Editing an antibody Fv against a DUF2442 domain-containing protein

The target is a DUF2442 domain-containing protein from a Gammaproteobacteria bacterium: MSTPLVQVEPVYSVDIPVGHKSCTVMVLPNNELRLYIANCLRKKNTREDRSEILYVSSNIELYWEEHSYVEALYDCVQHTLQVRVNQQIVFEQNIR

The starting Fv, numbered sequentially along its heavy (H:) and light (L:) chains, is: VH: EVQLLESGGGLVRPGGSLRLSCAASEFTPDESLDVWVRQAPGKGLEWVSAINSDGSKTYYADSVKSRFTISRDNSKNTLYLQMNSLRAEDTAVYYCARHPDFNFEIIKLWGRGTLVTVSS VL: QSVLTQPPSVSAAPGQKVAVSCSGSSSKFARDDISWYQQLPGTAPKLLIYDDDFRSSGIPDRFSGSKSGTSATLGITGLQTGDEADYYCGTLDFDLKAYVFGGGTRLTVL

In silico complex, binder last:
């Protein structure tokens, strides 16, 4: 395993099953959005551009020839976390 | 540290056959994939073939499909590439390599390569 | 996306910085996760950057990655003569069921 899970407590964390793989989306206290696949950090957004909407996305490789596409959006103003799998919303909540 | 070591390269005439081996120092992790990547002299990298950890699924580049067969013997931690009907354009250094189970987008582990020369 | 395009060569002096580009011609490129590999003369490739901008273990922070639109970039600052190598981008193409490399870029440190 390359990168361990978060060592600081997240503000919010949600697990989204995608096929036989797991996907975890975390919002950290410093307005950081992280995307883990199979417990490995795949993408992060540290809000360096001060955007109101944080975005990460990644393929989830189910098999060599088959994948899903996961997107996570966090609205830093509205405190809404949205997760999409293959462009369909599978999670959406205000996490305040 | 896992190590991969290729063997079996050499000189072969067009139309001939050659079998490459890759010895791994440890078991292949579940859901990882072992691959062959080749590099013709002075040219870039070209992916050739992949096989999953239990050997049940195999994948080939169009350029080698039906001529090459990837296989593995997990009791020996060994990956194979059987190359038949060899052509001059198959001349290359052949690397054995591995995509980890957690990310198929990357090739993290590479062997040192073995040279195959197809020449009259 | 079956083709990743790289310039054949780039060069810069020691201590300077350089960028190596990798371009896809397809709208799907924006969703591809791009990796970067270094191949020093006479050696096997080594993973530098994965998932567009994560450094592989042991890679110094003067190597960086980014992606925007249809182009990915490997950045190298503080160039050293030991950085002289061929650099490849790569990605998995699910439609082709194949891993795809760019054509490679030779970096010369002058």

All structures and binding outcomes here are computed predictions, with no experiment behind them.

What happens with H:F102W in CDR-H3 and L:D32L in CDR-L1? H:F102 rests against the target's C40, and L:D32 grazes N59 (unprefixed residues are always the target's). Predicted binding is weaker, so the start remains the best design so far. The tryptophan keeps C40 and reaches M1, while the leucine finds no lasting contact. Extra bulk or the loss of a polar group could be responsible.

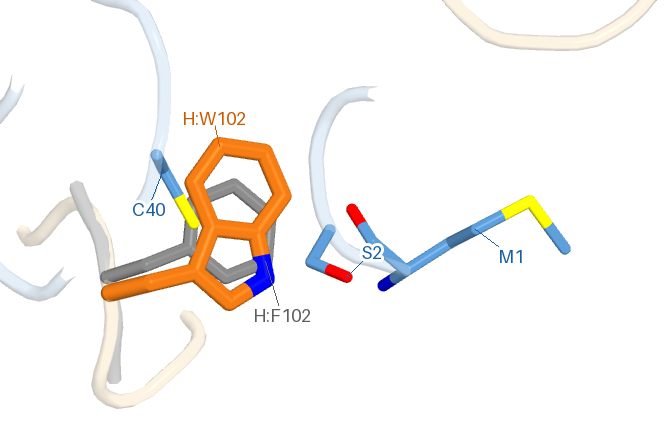
H:F102W near M1, S2 and C40, with the old side chain gray, the new one orange and the target blue. Each close-up shows one of several predicted models, with close polar atoms joined by dashes; the text goes by what most predictions agree on, which may be fewer bonds.

H:N103 in CDR-H3 hydrogen-bonds to R42, and L:D51 in CDR-L2 forms a salt bridge with it. How do H:N103M and L:D51N fare? They weaken predicted binding and are dropped. The methionine only brushes M1 and R42, and the asparagine bonds to the R42 backbone. The arginine probably misses its charged partner.

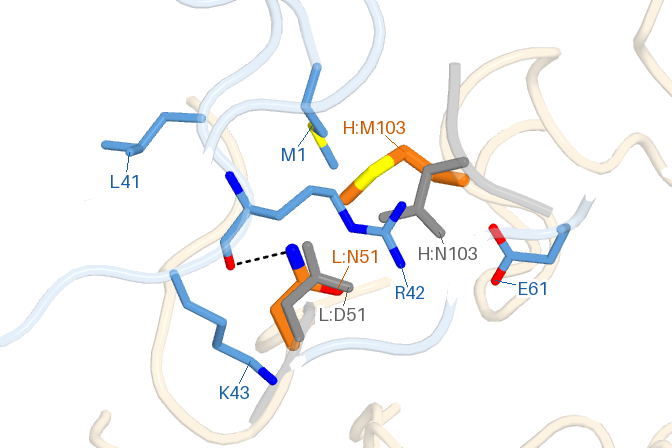
L:D51N and H:N103M beside M1, R42, K43 and E61.

In CDR-L3, L:F94 lies against N59, E61, E66 and H67, and L:Y99 against W64. What follows from L:F94L with L:Y99N? Predicted binding is far weaker, and the pair is discarded. No reliable bound arrangement emerges, perhaps because smaller side chains cannot replace the rings' broad surfaces.

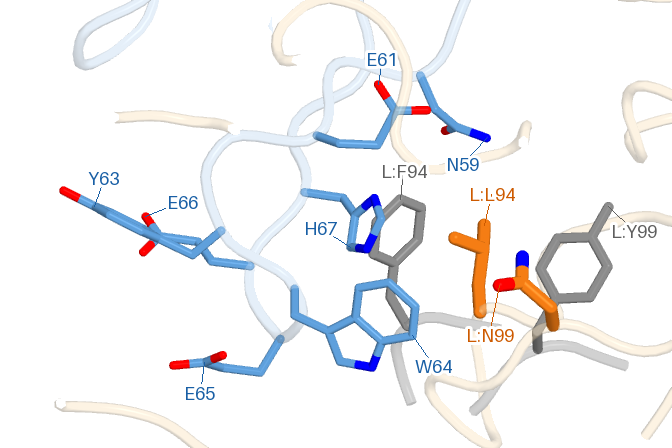
L:F94L and L:Y99N near N59, E61, W64 and H67.

What do H:F104S and H:E105S do in CDR-H3? H:F104 contacts E61, Y63 and W64, while H:E105 sits near the like-charged E61. Predicted binding is about the same, and the start is retained. H:S104 hydrogen-bonds to W64 and H:S105 to E61, but L:K97 loses its backbone bond to W64 and L:Y99 its packing there. Gains and losses plausibly cancel.

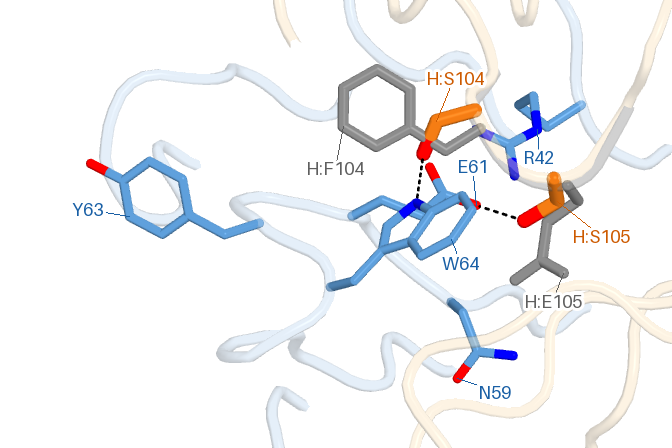
H:F104S and H:E105S among R42, E61, Y63 and W64.

H:F102 covers C40, and L:D52 in CDR-L2 just reaches K43. What is the effect of H:F102I with L:D52E? Weaker predicted binding rules them out. The isoleucine still meets C40 and the longer acid forms a salt bridge with K43, though L:Y99 leaves W64. The bridge may not repay the lost ring and packing.

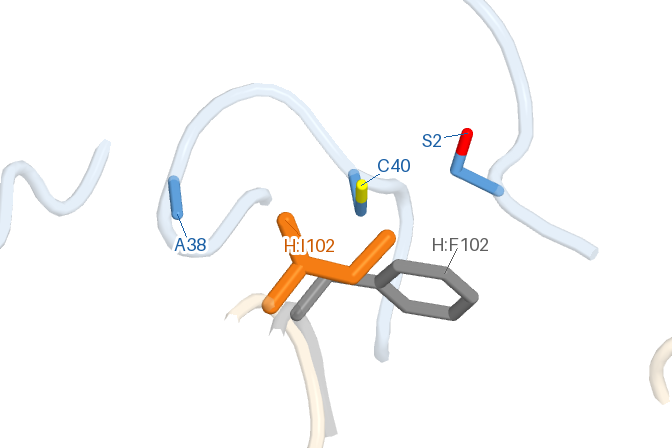
H:F102I near S2, A38 and C40.

How does the design respond to L:F54Y and L:F94G? L:F54 in CDR-L2 lies along L41, R42 and K43, and L:F94 spans the patch from N59 to H67. Predicted binding weakens, and neither edit stays. The tyrosine trades L41 for K44 and bonds to its backbone, while the glycine only skims W64, E65 and H67. Removing the L:F94 ring is the likelier cost.

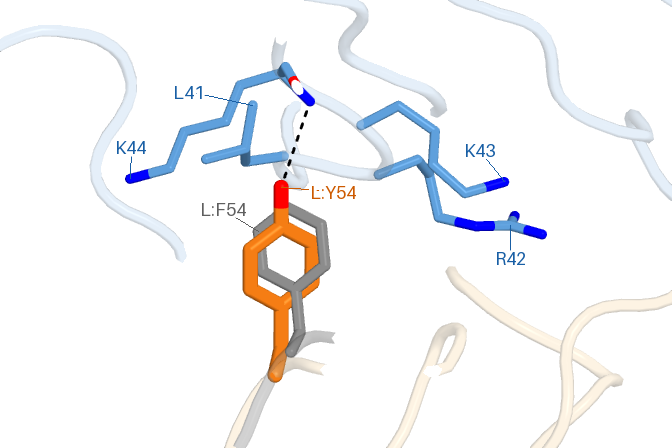
L:F54Y along L41, R42, K43 and K44.

What about L:D32S, at the light touch on N59, together with L:F94K, at the ring beside E61 and E66? The pair gives far weaker predicted binding and is set aside. The complex cannot be modelled with confidence. Although lysine suits acidic neighbours in principle, this patch may need a flat, nonpolar face.

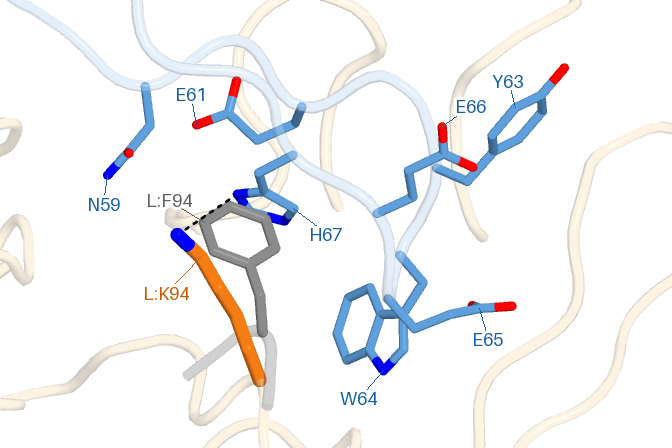
L:F94K near N59, E61, E66 and H67.

H:K57 in CDR-H2 grazes Y63 and E65, and H:K108 in CDR-H3 has no lasting target contact. What comes of H:K57R and H:K108E? Predicted binding is stronger, making this the best design so far. The arginine lies against Y63 and forms a salt bridge with E65, and the glutamate touches M1. H:V35 also reaches W64, and H:F104 gains a backbone bond to E61. Arginine's flat, charged tip seems suited to a ring beside an acid, though either edit could contribute.

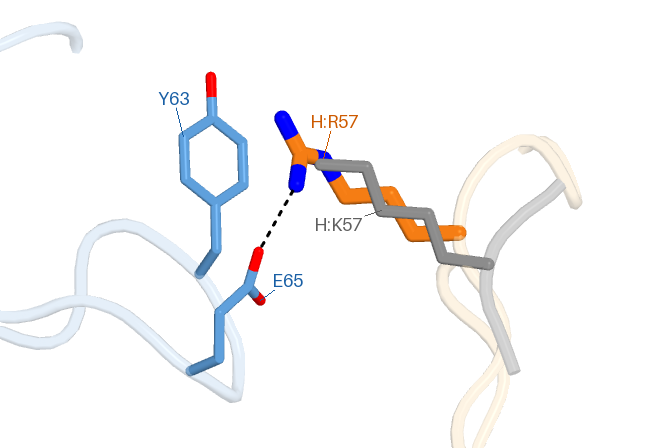
H:K57R beside Y63 and E65.

On this new background, what do H:N103D and L:R31Q bring? H:N103 bonds to R42, while L:R31 in CDR-L1 meets Y69 and makes a backbone bond with N59. They leave predicted binding weaker and are not kept. The glutamine preserves both contacts. The aspartate gains a salt bridge with R42 but sits close to E61, where repulsion may outweigh the gain.

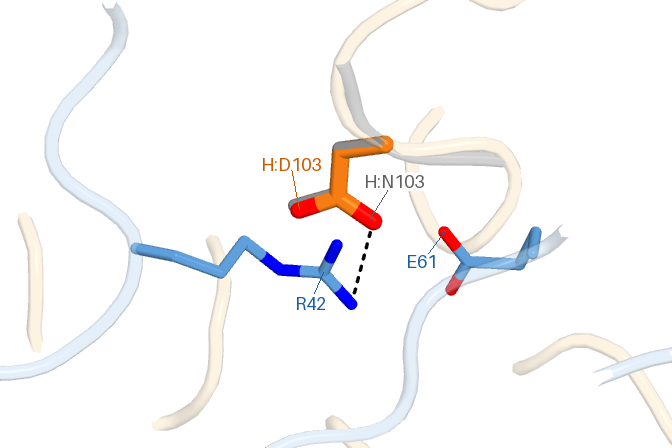
H:N103D near R42 and E61.

What if H:N103S and H:F104S replace the asparagine on R42 and the ring on E61, Y63 and W64? Predicted binding strengthens, and both edits join the best design so far. H:S103 only brushes R42 and E61, but H:S104 hydrogen-bonds to E61 and W64. H:F102 now rests on R42, and L:F94 on W64. Small polar residues may let the loop settle better, although H:F104S brought no clear gain with its earlier partner.

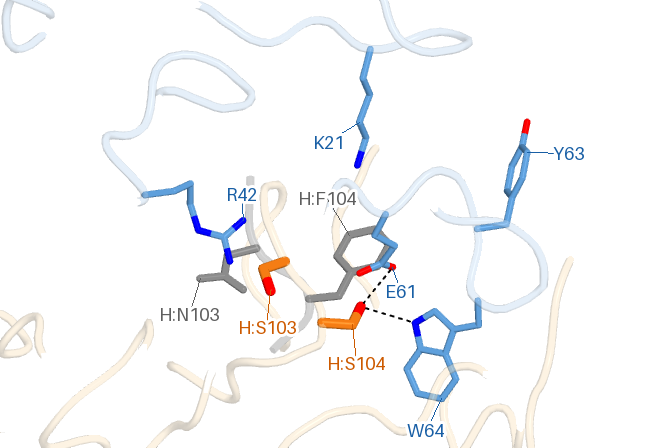
H:F104S and H:N103S among R42, E61, Y63 and W64.

H:F102 now covers C40 and R42, with a backbone bond to the latter. L:D33 in CDR-L1 forms salt bridges with R42 and K43 and bonds to S58. How do H:F102L and L:D33E perform? Predicted binding becomes far weaker, so both are rejected. With no trustworthy complex to inspect, the cause is uncertain, but preserving greasiness and charge may not suffice when shape changes.

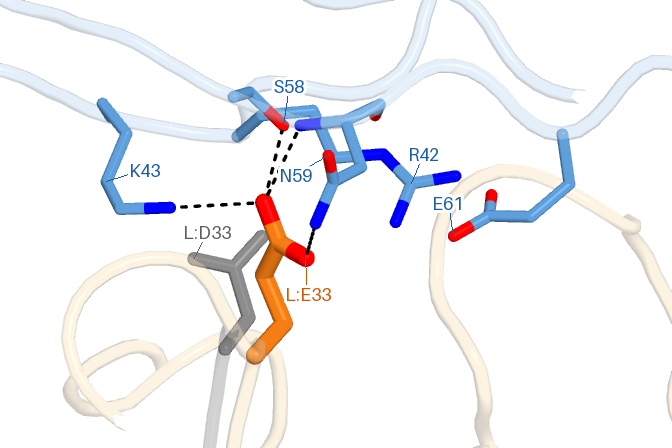
L:D33E near R42, K43, S58 and E61.

H:Y59 in CDR-H2 lies against W64 and E65 and hydrogen-bonds to E65, while L:D33 pairs with R42 and K43. What results from H:Y59M with L:D33K? Far weaker predicted binding excludes them. The methionine keeps only W64, the lysine turns to S57 and S58, and H:S104 and L:L92 lose W64. A positive charge beside R42 and K43 is probably unwelcome.

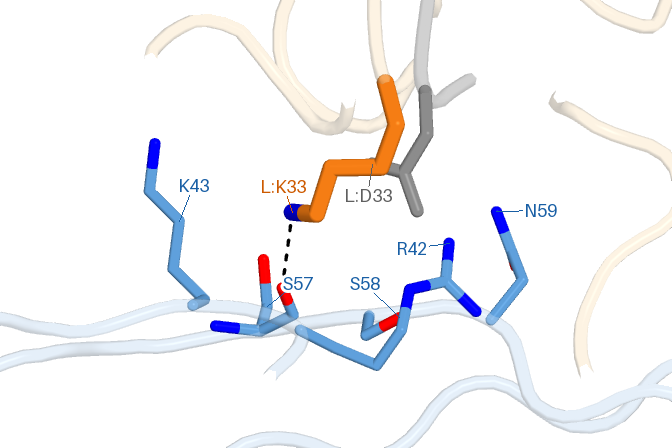
L:D33K near R42, K43, S57 and S58.

What happens when H:F102L, at C40 and R42, accompanies L:F94H, at the ring now touching N59, E61, W64 and H67? Predicted binding is far weaker, and the edits are abandoned. No dependable arrangement is found. Histidine may be too polar here, but H:F102L was also present in an earlier large drop.

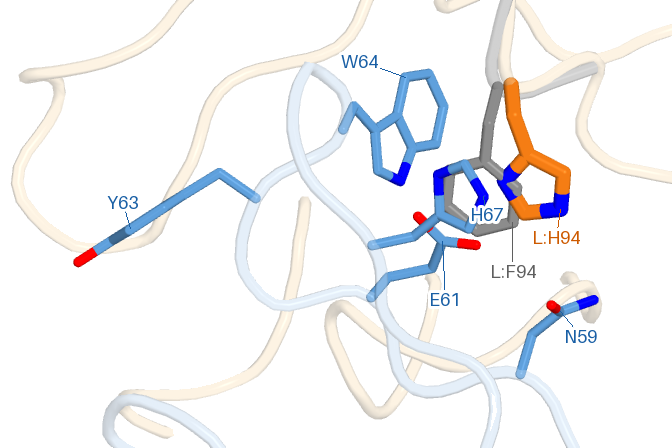
L:F94H near N59, E61, W64 and H67.

H:E31 in CDR-H1 forms a salt bridge with K21, and L:F94 reaches from N59 to H67. Where do H:E31S and L:F94Q lead? They make predicted binding far weaker and are left behind. The serine hardly reaches K21, the glutamine retains only H67, and H:S104 and L:K97 lose contacts with W64. Lost charge pairing and lost packing probably both matter.

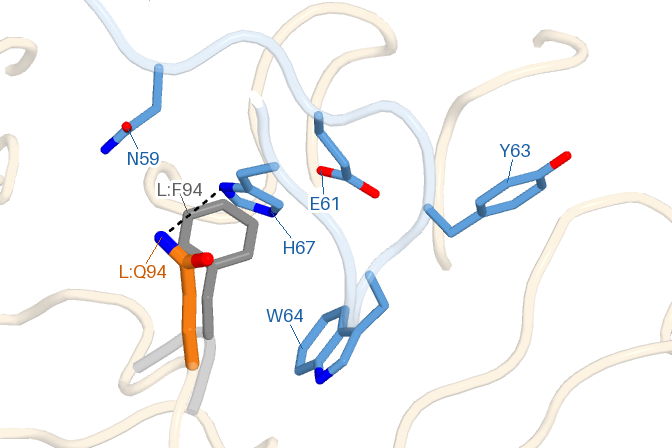
L:F94Q beside N59, E61, W64 and H67.

How do H:Y59R and L:D33S affect the design, given the tyrosine's hold on W64 and E65 and the aspartate's on R42, K43 and S58? Predicted binding is essentially unchanged, and the best design so far stands. The arginine rests on W64, and the serine hydrogen-bonds to K43. H:N52 and H:R57 move onto W64 as H:W47 leaves it. This rearrangement may compensate, so neither original residue appears indispensable.

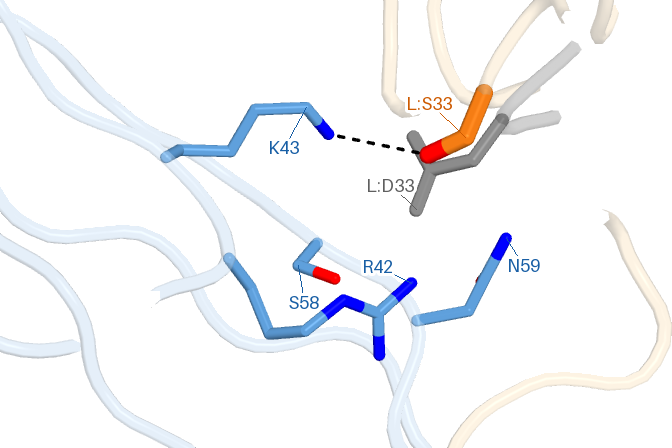
L:D33S near R42, K43, S58 and N59.

H:A50 in CDR-H2 touches W64, and L:D52 grazes K43. What do H:A50V and L:D52Y produce? Predicted binding is far weaker, so neither is adopted. The valine still meets W64 and the tyrosine lies against K43, but H:S104 loses its bond to W64, L:D33 its bond to S58, and L:F94 its contact with E61. The added bulk may nudge the target out of position.

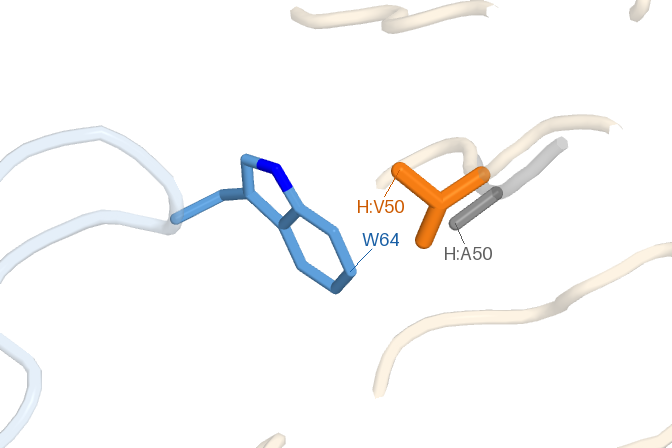
H:A50V beside W64.

What of H:A50D and H:Y59T, where both old residues touch W64 and the tyrosine also bonds to E65? The pair is dropped for far weaker predicted binding. The aspartate sits near the like-charged E65, the threonine makes no lasting contact, and H:W47 loses W64. Repulsion and a thinner pocket wall are the likely causes.

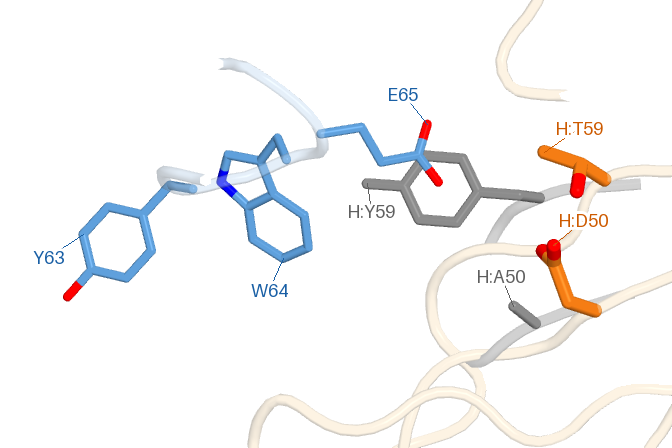
H:Y59T and H:A50D near Y63, W64 and E65.

In CDR-H3, H:H99 touches W64, and H:F102 covers C40 and R42. How do H:H99K and H:F102Y turn out? Predicted binding is far weaker, and they are not carried forward. The lysine keeps W64 and adds a salt bridge with E61, and the tyrosine adds M1 and I37, but H:S104 and L:F94 lose W64. Disturbing that pocket may matter, though the contacts do not readily explain so large a drop.

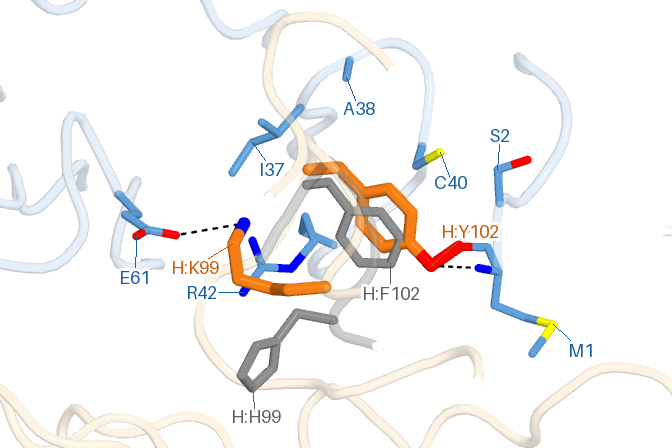
H:F102Y and H:H99K among M1, I37, C40, R42 and E61.

The best design overall carries H:K57R, H:N103S, H:F104S and H:K108E. Its predicted binding is far stronger than the start's, with moderate confidence in the modelled interface.

Its sequence is: VH: EVQLLESGGGLVRPGGSLRLSCAASEFTPDESLDVWVRQAPGKGLEWVSAINSDGSRTYYADSVKSRFTISRDNSKNTLYLQMNSLRAEDTAVYYCARHPDFSSEIIELWGRGTLVTVSS VL: QSVLTQPPSVSAAPGQKVAVSCSGSSSKFARDDISWYQQLPGTAPKLLIYDDDFRSSGIPDRFSGSKSGTSATLGITGLQTGDEADYYCGTLDFDLKAYVFGGGTRLTVL

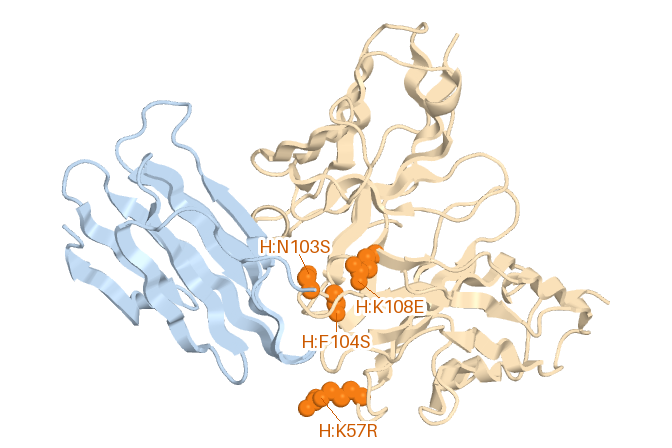
The final complex, with the target pale blue, the binder pale orange and the changed side chains as orange spheres.

The predictions favor a snug pocket around W64, lined by H:L33, H:W47, H:A50, H:Y59, H:H99, L:L92, L:F94 and L:K97. Beside it, they favor an arginine at H:57 for Y63 and E65, and small polar residues at H:103 and H:104 near E61. The basic R42 and K43 suit acidic partners, with L:D33 serving both and L:D51 and H:E105 serving R42, although serine at L:33 is tolerated alongside H:Y59R. H:E31 likewise pairs with K21. Phenylalanine is preferred at L:94 and H:102, since every step replacing either weakens predicted binding.

The predictions disfavor bulk or charge at H:50, an acid at H:103 and a positive charge at L:33. They also warn against gaining a salt bridge at the expense of packing around W64. Because the edits always come in pairs, each single-position preference remains an inference.